# A nanobody against a DUF3168 domain protein

The site on this DUF3168 domain-containing protein from Rhodobacterales posed a mixed chemical problem. Small nonpolar side chains and exposed backbone lay between an acidic helix and an arginine-bearing loop, so a binder had to cover greasy surface while satisfying the polar groups around it.

Target sequence: MADGYALELQKALVAALKSSADVSALVAGRIYDHPPDGASLPYIRIGGIVPRPVRAQASRAAILTYSMEVHSRSGGSGRVEATKIGHAVTEALNEREDALASADLAVVQNHWITTTVERNNDGETYSAIVAFEALISG

Starting nanobody: QVQLQESGGGLVQAGGSLRLSCAASGSIAGARTMTWYRQAPGKQREWVATMLSDGSTLYASSVEGRFTLSRDNAKNTVYLQMNSLKPEDTAVYYCNLYIAFRYYWGQGTQVTVSS

Structure prediction before any mutation:
Amino acid sequence: MADGYALELQKALVAALKSSADVSALVAGRIYDHPPDGASLPYIRIGGIVPRPVRAQASRAAILTYSMEVHSRSGGSGRVEATKIGHAVTEALNEREDALASADLAVVQNHWITTTVERNNDGETYSAIVAFEALISG
Amino acid sequence: QVQLQESGGGLVQAGGSLRLSCAASGSIAGARTMTWYRQAPGKQREWVATMLSDGSTLYASSVEGRFTLSRDNAKNTVYLQMNSLKPEDTAVYYCNLYIAFRYYWGQGTQVTVSS
């Protein structure tokens, strides 16, 4: 039950991000659950989706915590690209329950939690972790 | 194709009660969720309470124990009974229904709780 919500949410997230003009302008459709070896930067990876129950008496509902992982190259601008993509992701998803709802998901709330941007150990790339929480029913 | 009209808002003293109504122009029997949100000036919209299709109810922690969500399918109306009101409950309250894979929103009703 909660596992099915995670799969359906992943499908909805991919669709919502691909439908966003601002996201598409920045990553050109490079939105993956499993990026190919040597994937061109920048890209977005769908991070883990962690479902948990709300209450025993509300078994049709779940809280899903998830993240979008932005991967970008420094390009001399430092963290600017990762930050811009993180913002575009947030605008596409935050409070956009209608963009995520489907025949399989009723989305009650989808809200942004935090964004963390950091330089990776290779010194050349940046990651932004854009975290969200959703209240979902089937 | 479904229109929602909230009513029942107003000015009330802290500790008082109000009952909000959300009247739908069509059947609510097929609604998968029936939700109240609220928004205070300068703040993000806050989820308040949701009834699921099986009748079970969920509440935000800030209102649990004080607010009660109910429905009357014959009148196509969703209710939010608000007891023990606090100044922090002051907001515009919005009704939302998810029916036939579409969200429907009301225009909101103002609730003002004075100390």

Nothing was measured in a lab: every structure and every effect on binding was computed. Residues are numbered sequentially along each chain, not by an antibody scheme. All substitutions were in the binder, and each trial was compared with the baseline, the best design up to that point.

## CDR3 and the acidic helix

Trial 1 made Y103F in CDR3. The tyrosine had rested against target E97, D98 and A101 and hydrogen-bonded to the backbone of target V107. The substitution was predicted to weaken binding greatly, and the nanobody could no longer be placed reliably. Since phenylalanine lacks only the hydroxyl, that hydrogen bond was probably an anchor.

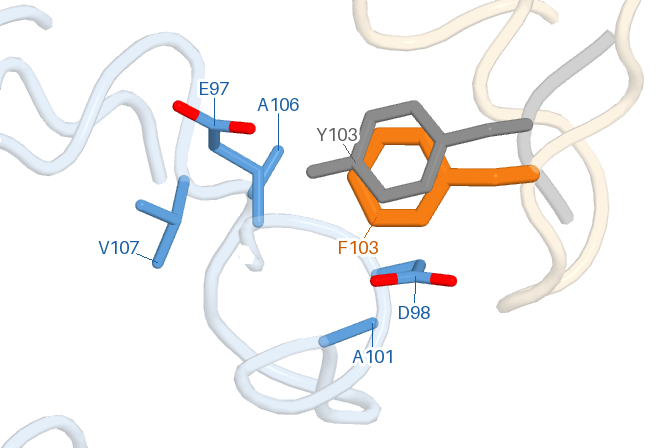
Y103F near target E97, D98, A101 and V107, with the old side chain gray, the new one orange and target residues blue. These views use one predicted model apiece and draw its polar contacts as dashes; a bond that most other predictions lack is treated as absent in the text.

Trial 2 combined L52D with Y103V. Binder L52, in CDR2, had only grazed target A58, R60, A61 and S137, while Y103 bridged the helix and V107. Predicted affinity fell sharply, leaving no dependable model of the complex. Valine has neither tyrosine's reach nor its hydroxyl, though the aspartate's share could not be separated.

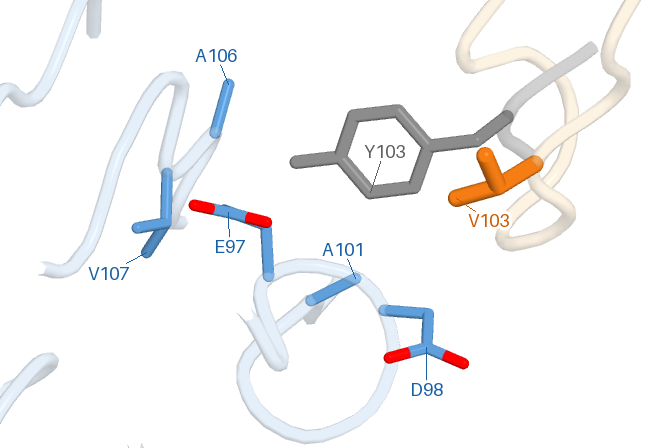
Y103V beside target E97, D98, A101 and V107.

In trial 3, R32H + Y103L replaced two residues that hydrogen-bonded to target backbone: R32 of CDR1 to A103 and G138, and Y103 to V107. This was a far poorer predicted binder, with an uncertain placement. Histidine is shorter than arginine and leucine has no polar side-chain group, so both attachments may have been lost.

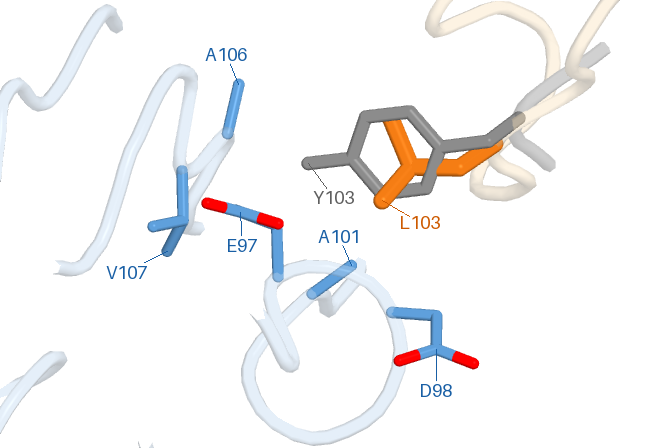
Y103L with target E97, D98, A101 and V107.

## Around target V108 and R60

Trial 4 tested T35R in CDR1, where the threonine had lightly touched target V108. Predicted affinity decreased steeply, and no trustworthy binding geometry emerged. A long, charged side chain probably could not fit beside this nonpolar residue.

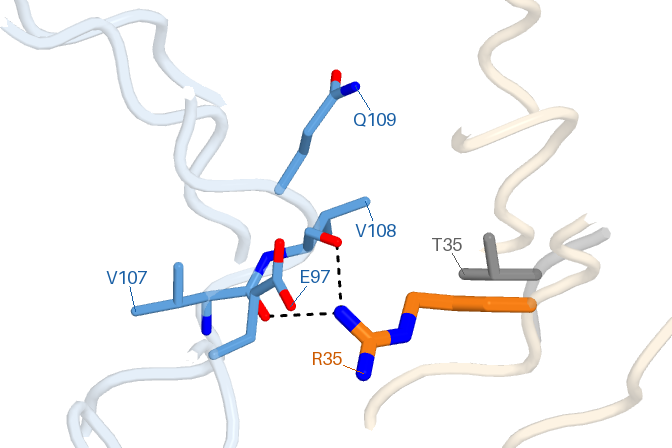
T35R near target E97, V107, V108 and Q109.

Trial 5 introduced S53G + I99L. Binder S53 in CDR2 had brushed target R60, and I99 in CDR3 had no persistent contact with the target. The pair was predicted to strengthen binding and became the baseline. Neither new residue made steady contact, but framework R45 now lay against target E95. A shift in loop shape was possible, although the contacts did not explain the gain or assign it to either substitution.

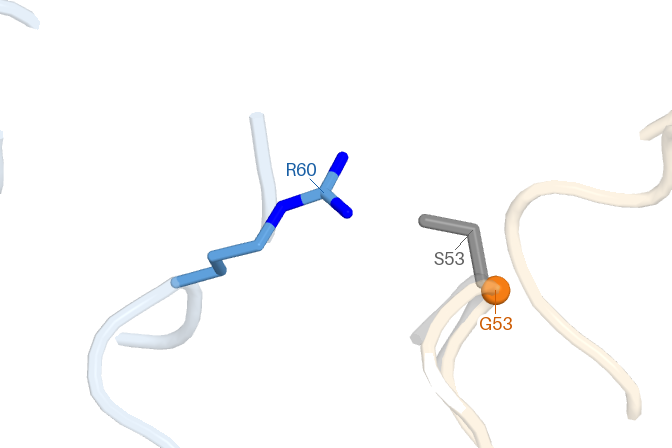
S53G next to target R60.

Trial 6 paired L52I with Y103F. Binder L52 had skimmed target A58, A61 and S137, and Y103 still joined the helix to the V107 backbone. The variant was a poorer predicted binder. I52 settled against target R60, and F103 kept the contacts with E97, D98 and A101 but lacked the hydrogen bond. This again suggested a role for the hydroxyl. The milder loss than in trial 1 could have reflected either L52I or the changed baseline.

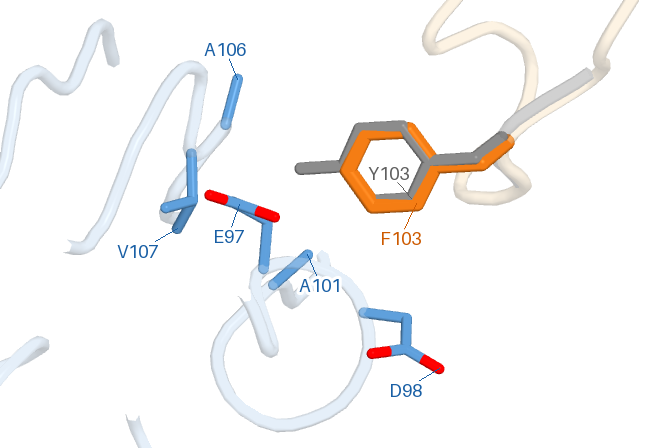
Y103F among target E97, D98, A101 and V107.

Trial 7 applied T50D + Y98H. Binder T50 in CDR2 had pressed against target V108, while Y98 in CDR3 covered target A101 and A106 and hydrogen-bonded to the S102 backbone. Binding was predicted to weaken severely, and the docking became unreliable. Burying a carboxylate against valine would be costly, and histidine might fall short of tyrosine's contacts, so either could have been responsible.

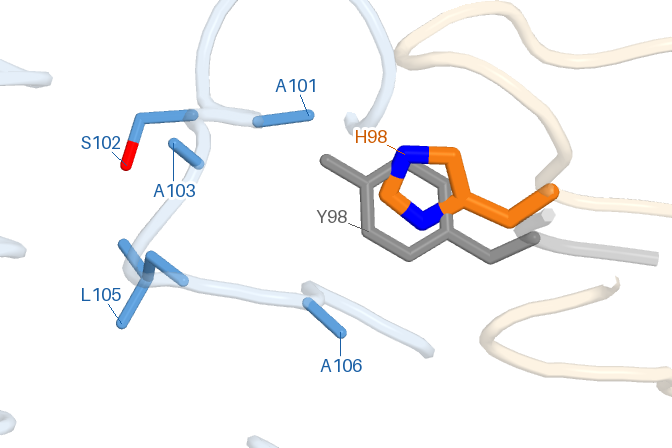
Y98H near target A101, S102 and A106.

## The loop around target A103

Trial 8 made F101G + Y103N in CDR3. Binder F101 had rested on target A103, and Y103 on the helix with its bond to V107. Predicted affinity dropped by a large margin. G101 only grazed target S102 and A103, while N103 touched and hydrogen-bonded to D98 alone. Binder Y98 gained contact with target L105, including a backbone hydrogen bond, and R45 stopped packing against target E95. The new polar contacts apparently could not replace two aromatic side chains.

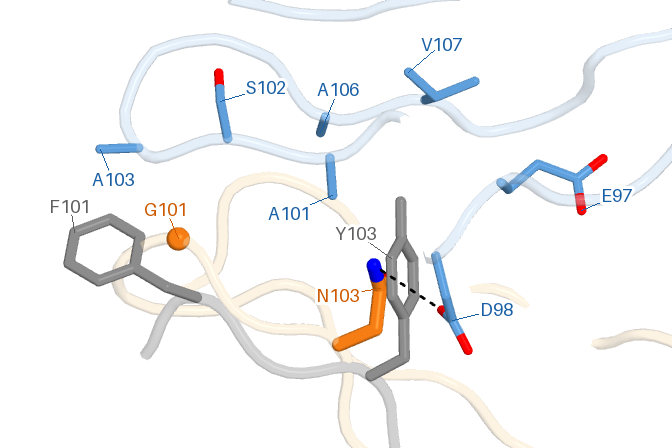
Y103N and F101G with target E97, D98, A101, A103 and V107.

In trial 9, R32V + T33S altered CDR1, where R32 had hydrogen-bonded to the backbone of target A103 and G138, and T33 had started out against target V108. The result was a much poorer predicted binder with no convincing placement. Valine cannot make arginine's side-chain hydrogen bonds and serine offers less nonpolar surface, but neither was tested alone.

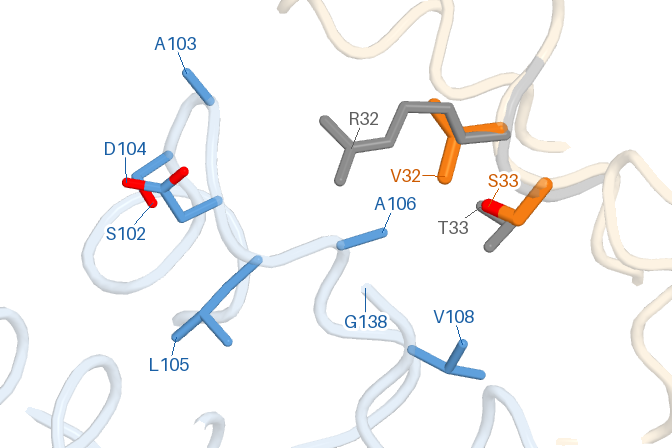
R32V and T33S, overlaid on the baseline's pose, near target A103, V108 and G138.

Trial 10 tested F101G by itself, removing the ring that lay on target A103. This was predicted to weaken binding greatly. G101 made only glancing contact with target A101 and S102. Binder R32 gained a hydrogen bond to the backbone of target D104, and Y98 again engaged target L105. Farther away, binder L58 left target A58 and framework E64 lost its salt bridge to target R55. The phenylalanine probably helped seat the whole nanobody, through its packing or by restraining CDR3.

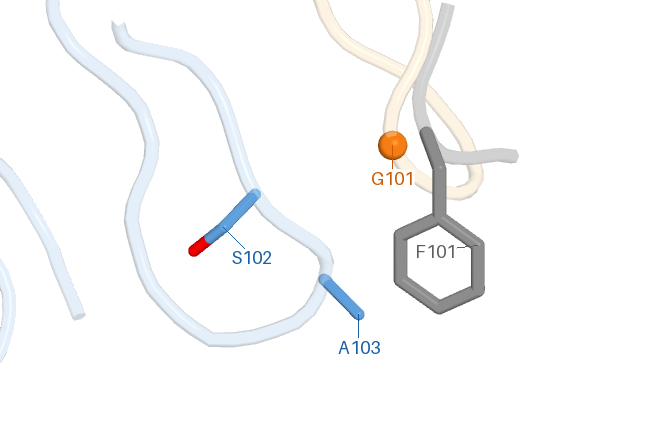
F101G beside target S102 and A103.

Trial 11 made Y98M, replacing the tyrosine that covered target A101 and A106 and bonded to the S102 backbone. Predicted affinity decreased. M98 retained only the contact with A106, suggesting that a flexible nonpolar chain did just part of the job of a ring with a hydroxyl.

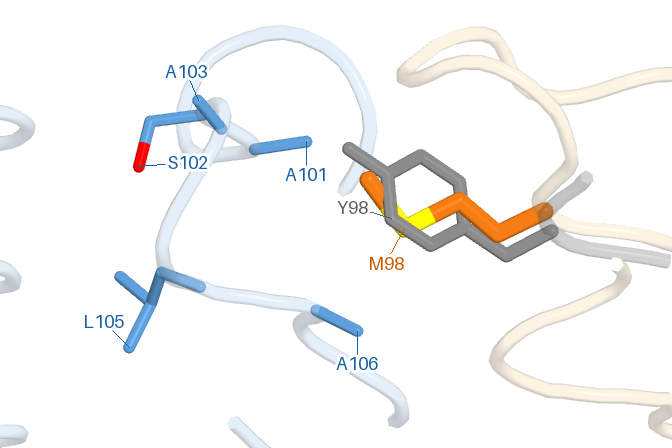
Y98M with target A101, S102 and A106.

## The R55 loop and the A106–V108 strand

Trial 12 introduced T57I + A100G. Binder T57 in CDR2 had formed a backbone hydrogen bond to target R55, whereas A100 in CDR3 had no lasting contact. The variant was a better predicted binder and was carried forward. Neither new residue touched the target consistently, but binder D54 now lay against target R60 and L58 against R55. CDR2 may have settled differently, though neither substitution could be credited alone.

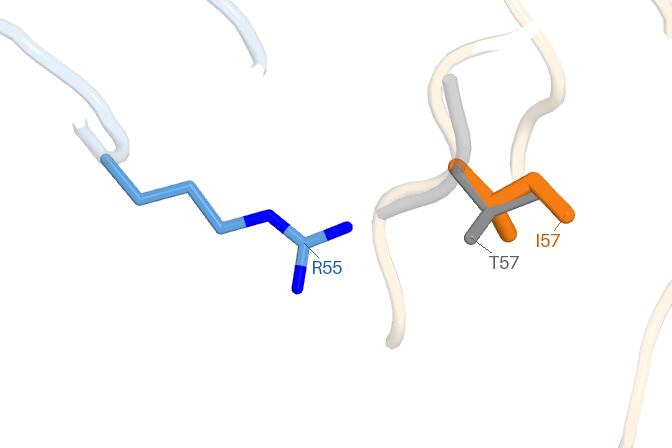
T57I near target R55.

Trial 13 combined T33Y with Y103D. In this baseline, T33 made only light contact with target A106 and V108, and Y103 kept its hold on the helix and V107. Predicted affinity decreased drastically, and the model gave no reliable arrangement. Aspartate would bring negative charge toward target E97 and D98 while giving up tyrosine's contacts, so the loss said little about Y33 itself.

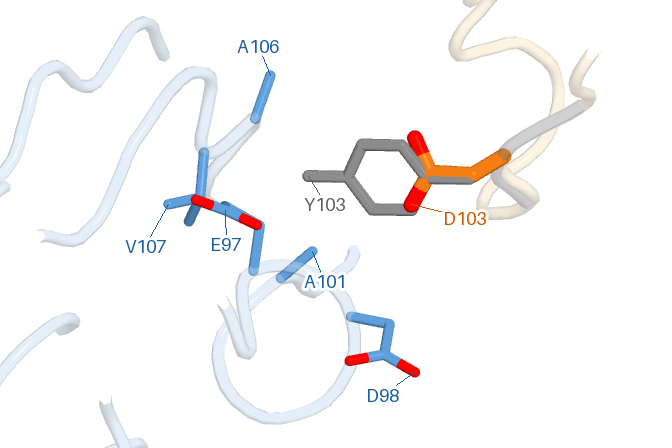
Y103D, overlaid on the baseline's pose, beside target E97, D98, A101 and V107.

Trial 14 made T33F + L58Y. Binder T33 had skimmed target A106 and V108, and L58 in CDR2 had nestled against target V54, R55 and A58. The pair was predicted to weaken binding greatly, leaving the nanobody's position uncertain. One or both rings may have been too bulky.

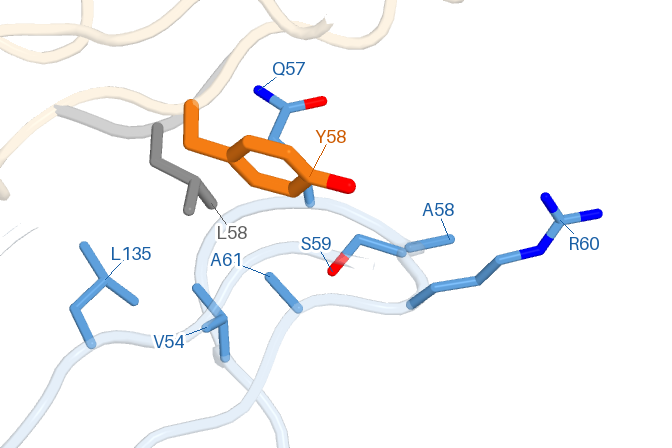
L58Y among target V54, Q57, A58 and L135.

Trial 15 tested T33L alone, at the same loose contact with target A106 and V108. Predicted affinity increased, and this became the baseline. L33 fitted against target A106, V107 and V108, although binder L58 lost contact with target R55. Leucine probably filled nonpolar space that threonine had left open, without the rigid bulk of a ring.

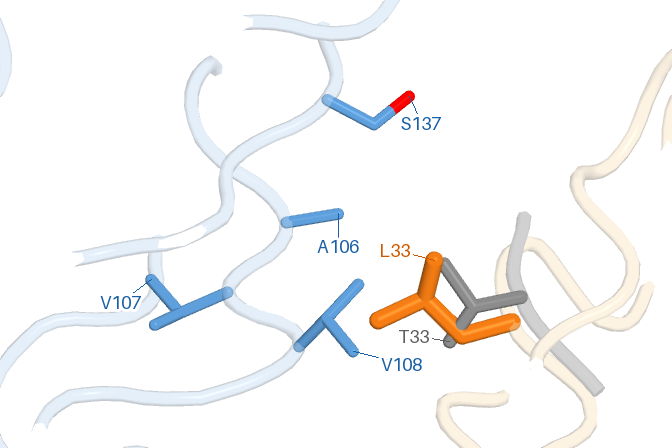
T33L with target A106, V107, V108 and S137.

Trial 16 revisited L52I + Y103F. Binder L52 now grazed target A61 and S137, and Y103 retained its helix contacts and its bond to V107. The variant was again a poorer predicted binder. I52 reached target R60 and S137, and F103 stayed against E97, D98 and A101 without the hydrogen bond. The extra packing apparently did not make up for the missing hydroxyl.

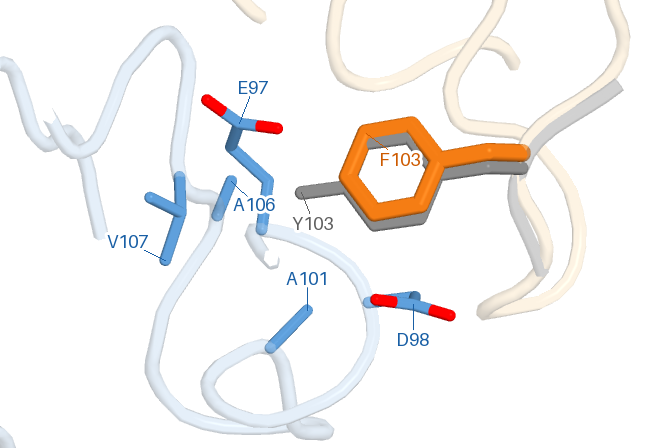
Y103F against target E97, D98, A101 and V107.

## The whole interface

The best design came from trial 15 and carried T33L + S53G + T57I + I99L + A100G. It was a far better predicted binder than the starting nanobody, with a confidently modelled interface.

Final nanobody: QVQLQESGGGLVQAGGSLRLSCAASGSIAGARLMTWYRQAPGKQREWVATMLGDGSILYASSVEGRFTLSRDNAKNTVYLQMNSLKPEDTAVYYCNLYLGFRYYWGQGTQVTVSS

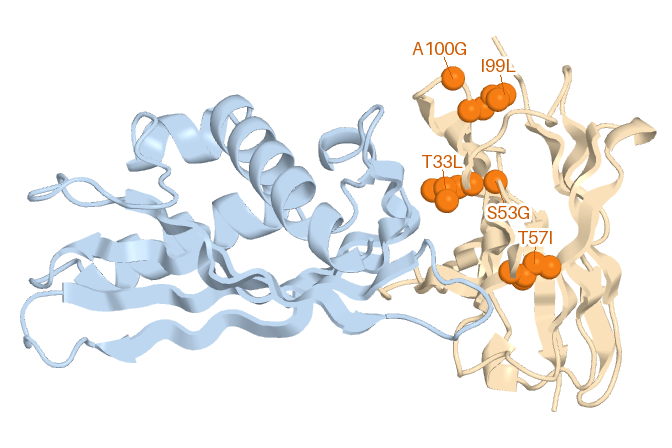
The final complex, with the target pale blue, the binder pale orange and side chains that differ from the start as orange spheres.

The predictions favored aromatic side chains in CDR3: tyrosines at 98 and 103, which combined packing with hydrogen bonds to the backbone of target S102 and V107, and phenylalanine at 101 over target A103. They also favored a medium-sized aliphatic residue at 33 against target A106–V108. Support for keeping R32, T50 and L58 was less direct, since these changed only in pairs.

The framework contributed too, although it was never varied. Binder Y37 hydrogen-bonded to the backbone of target V108, W47 covered V108, Q109 and L135, and Q44 bonded to N94. Binder R45 and E64 formed salt bridges with target E97 and R55, respectively.

The predictions argued against removing the hydroxyl at 103, replacing the rings at 98 or 101, and placing arginine at 35. More tentatively, they disfavored acidic residues facing target V108 or the helix, and bulky rings at 33 and 58 together.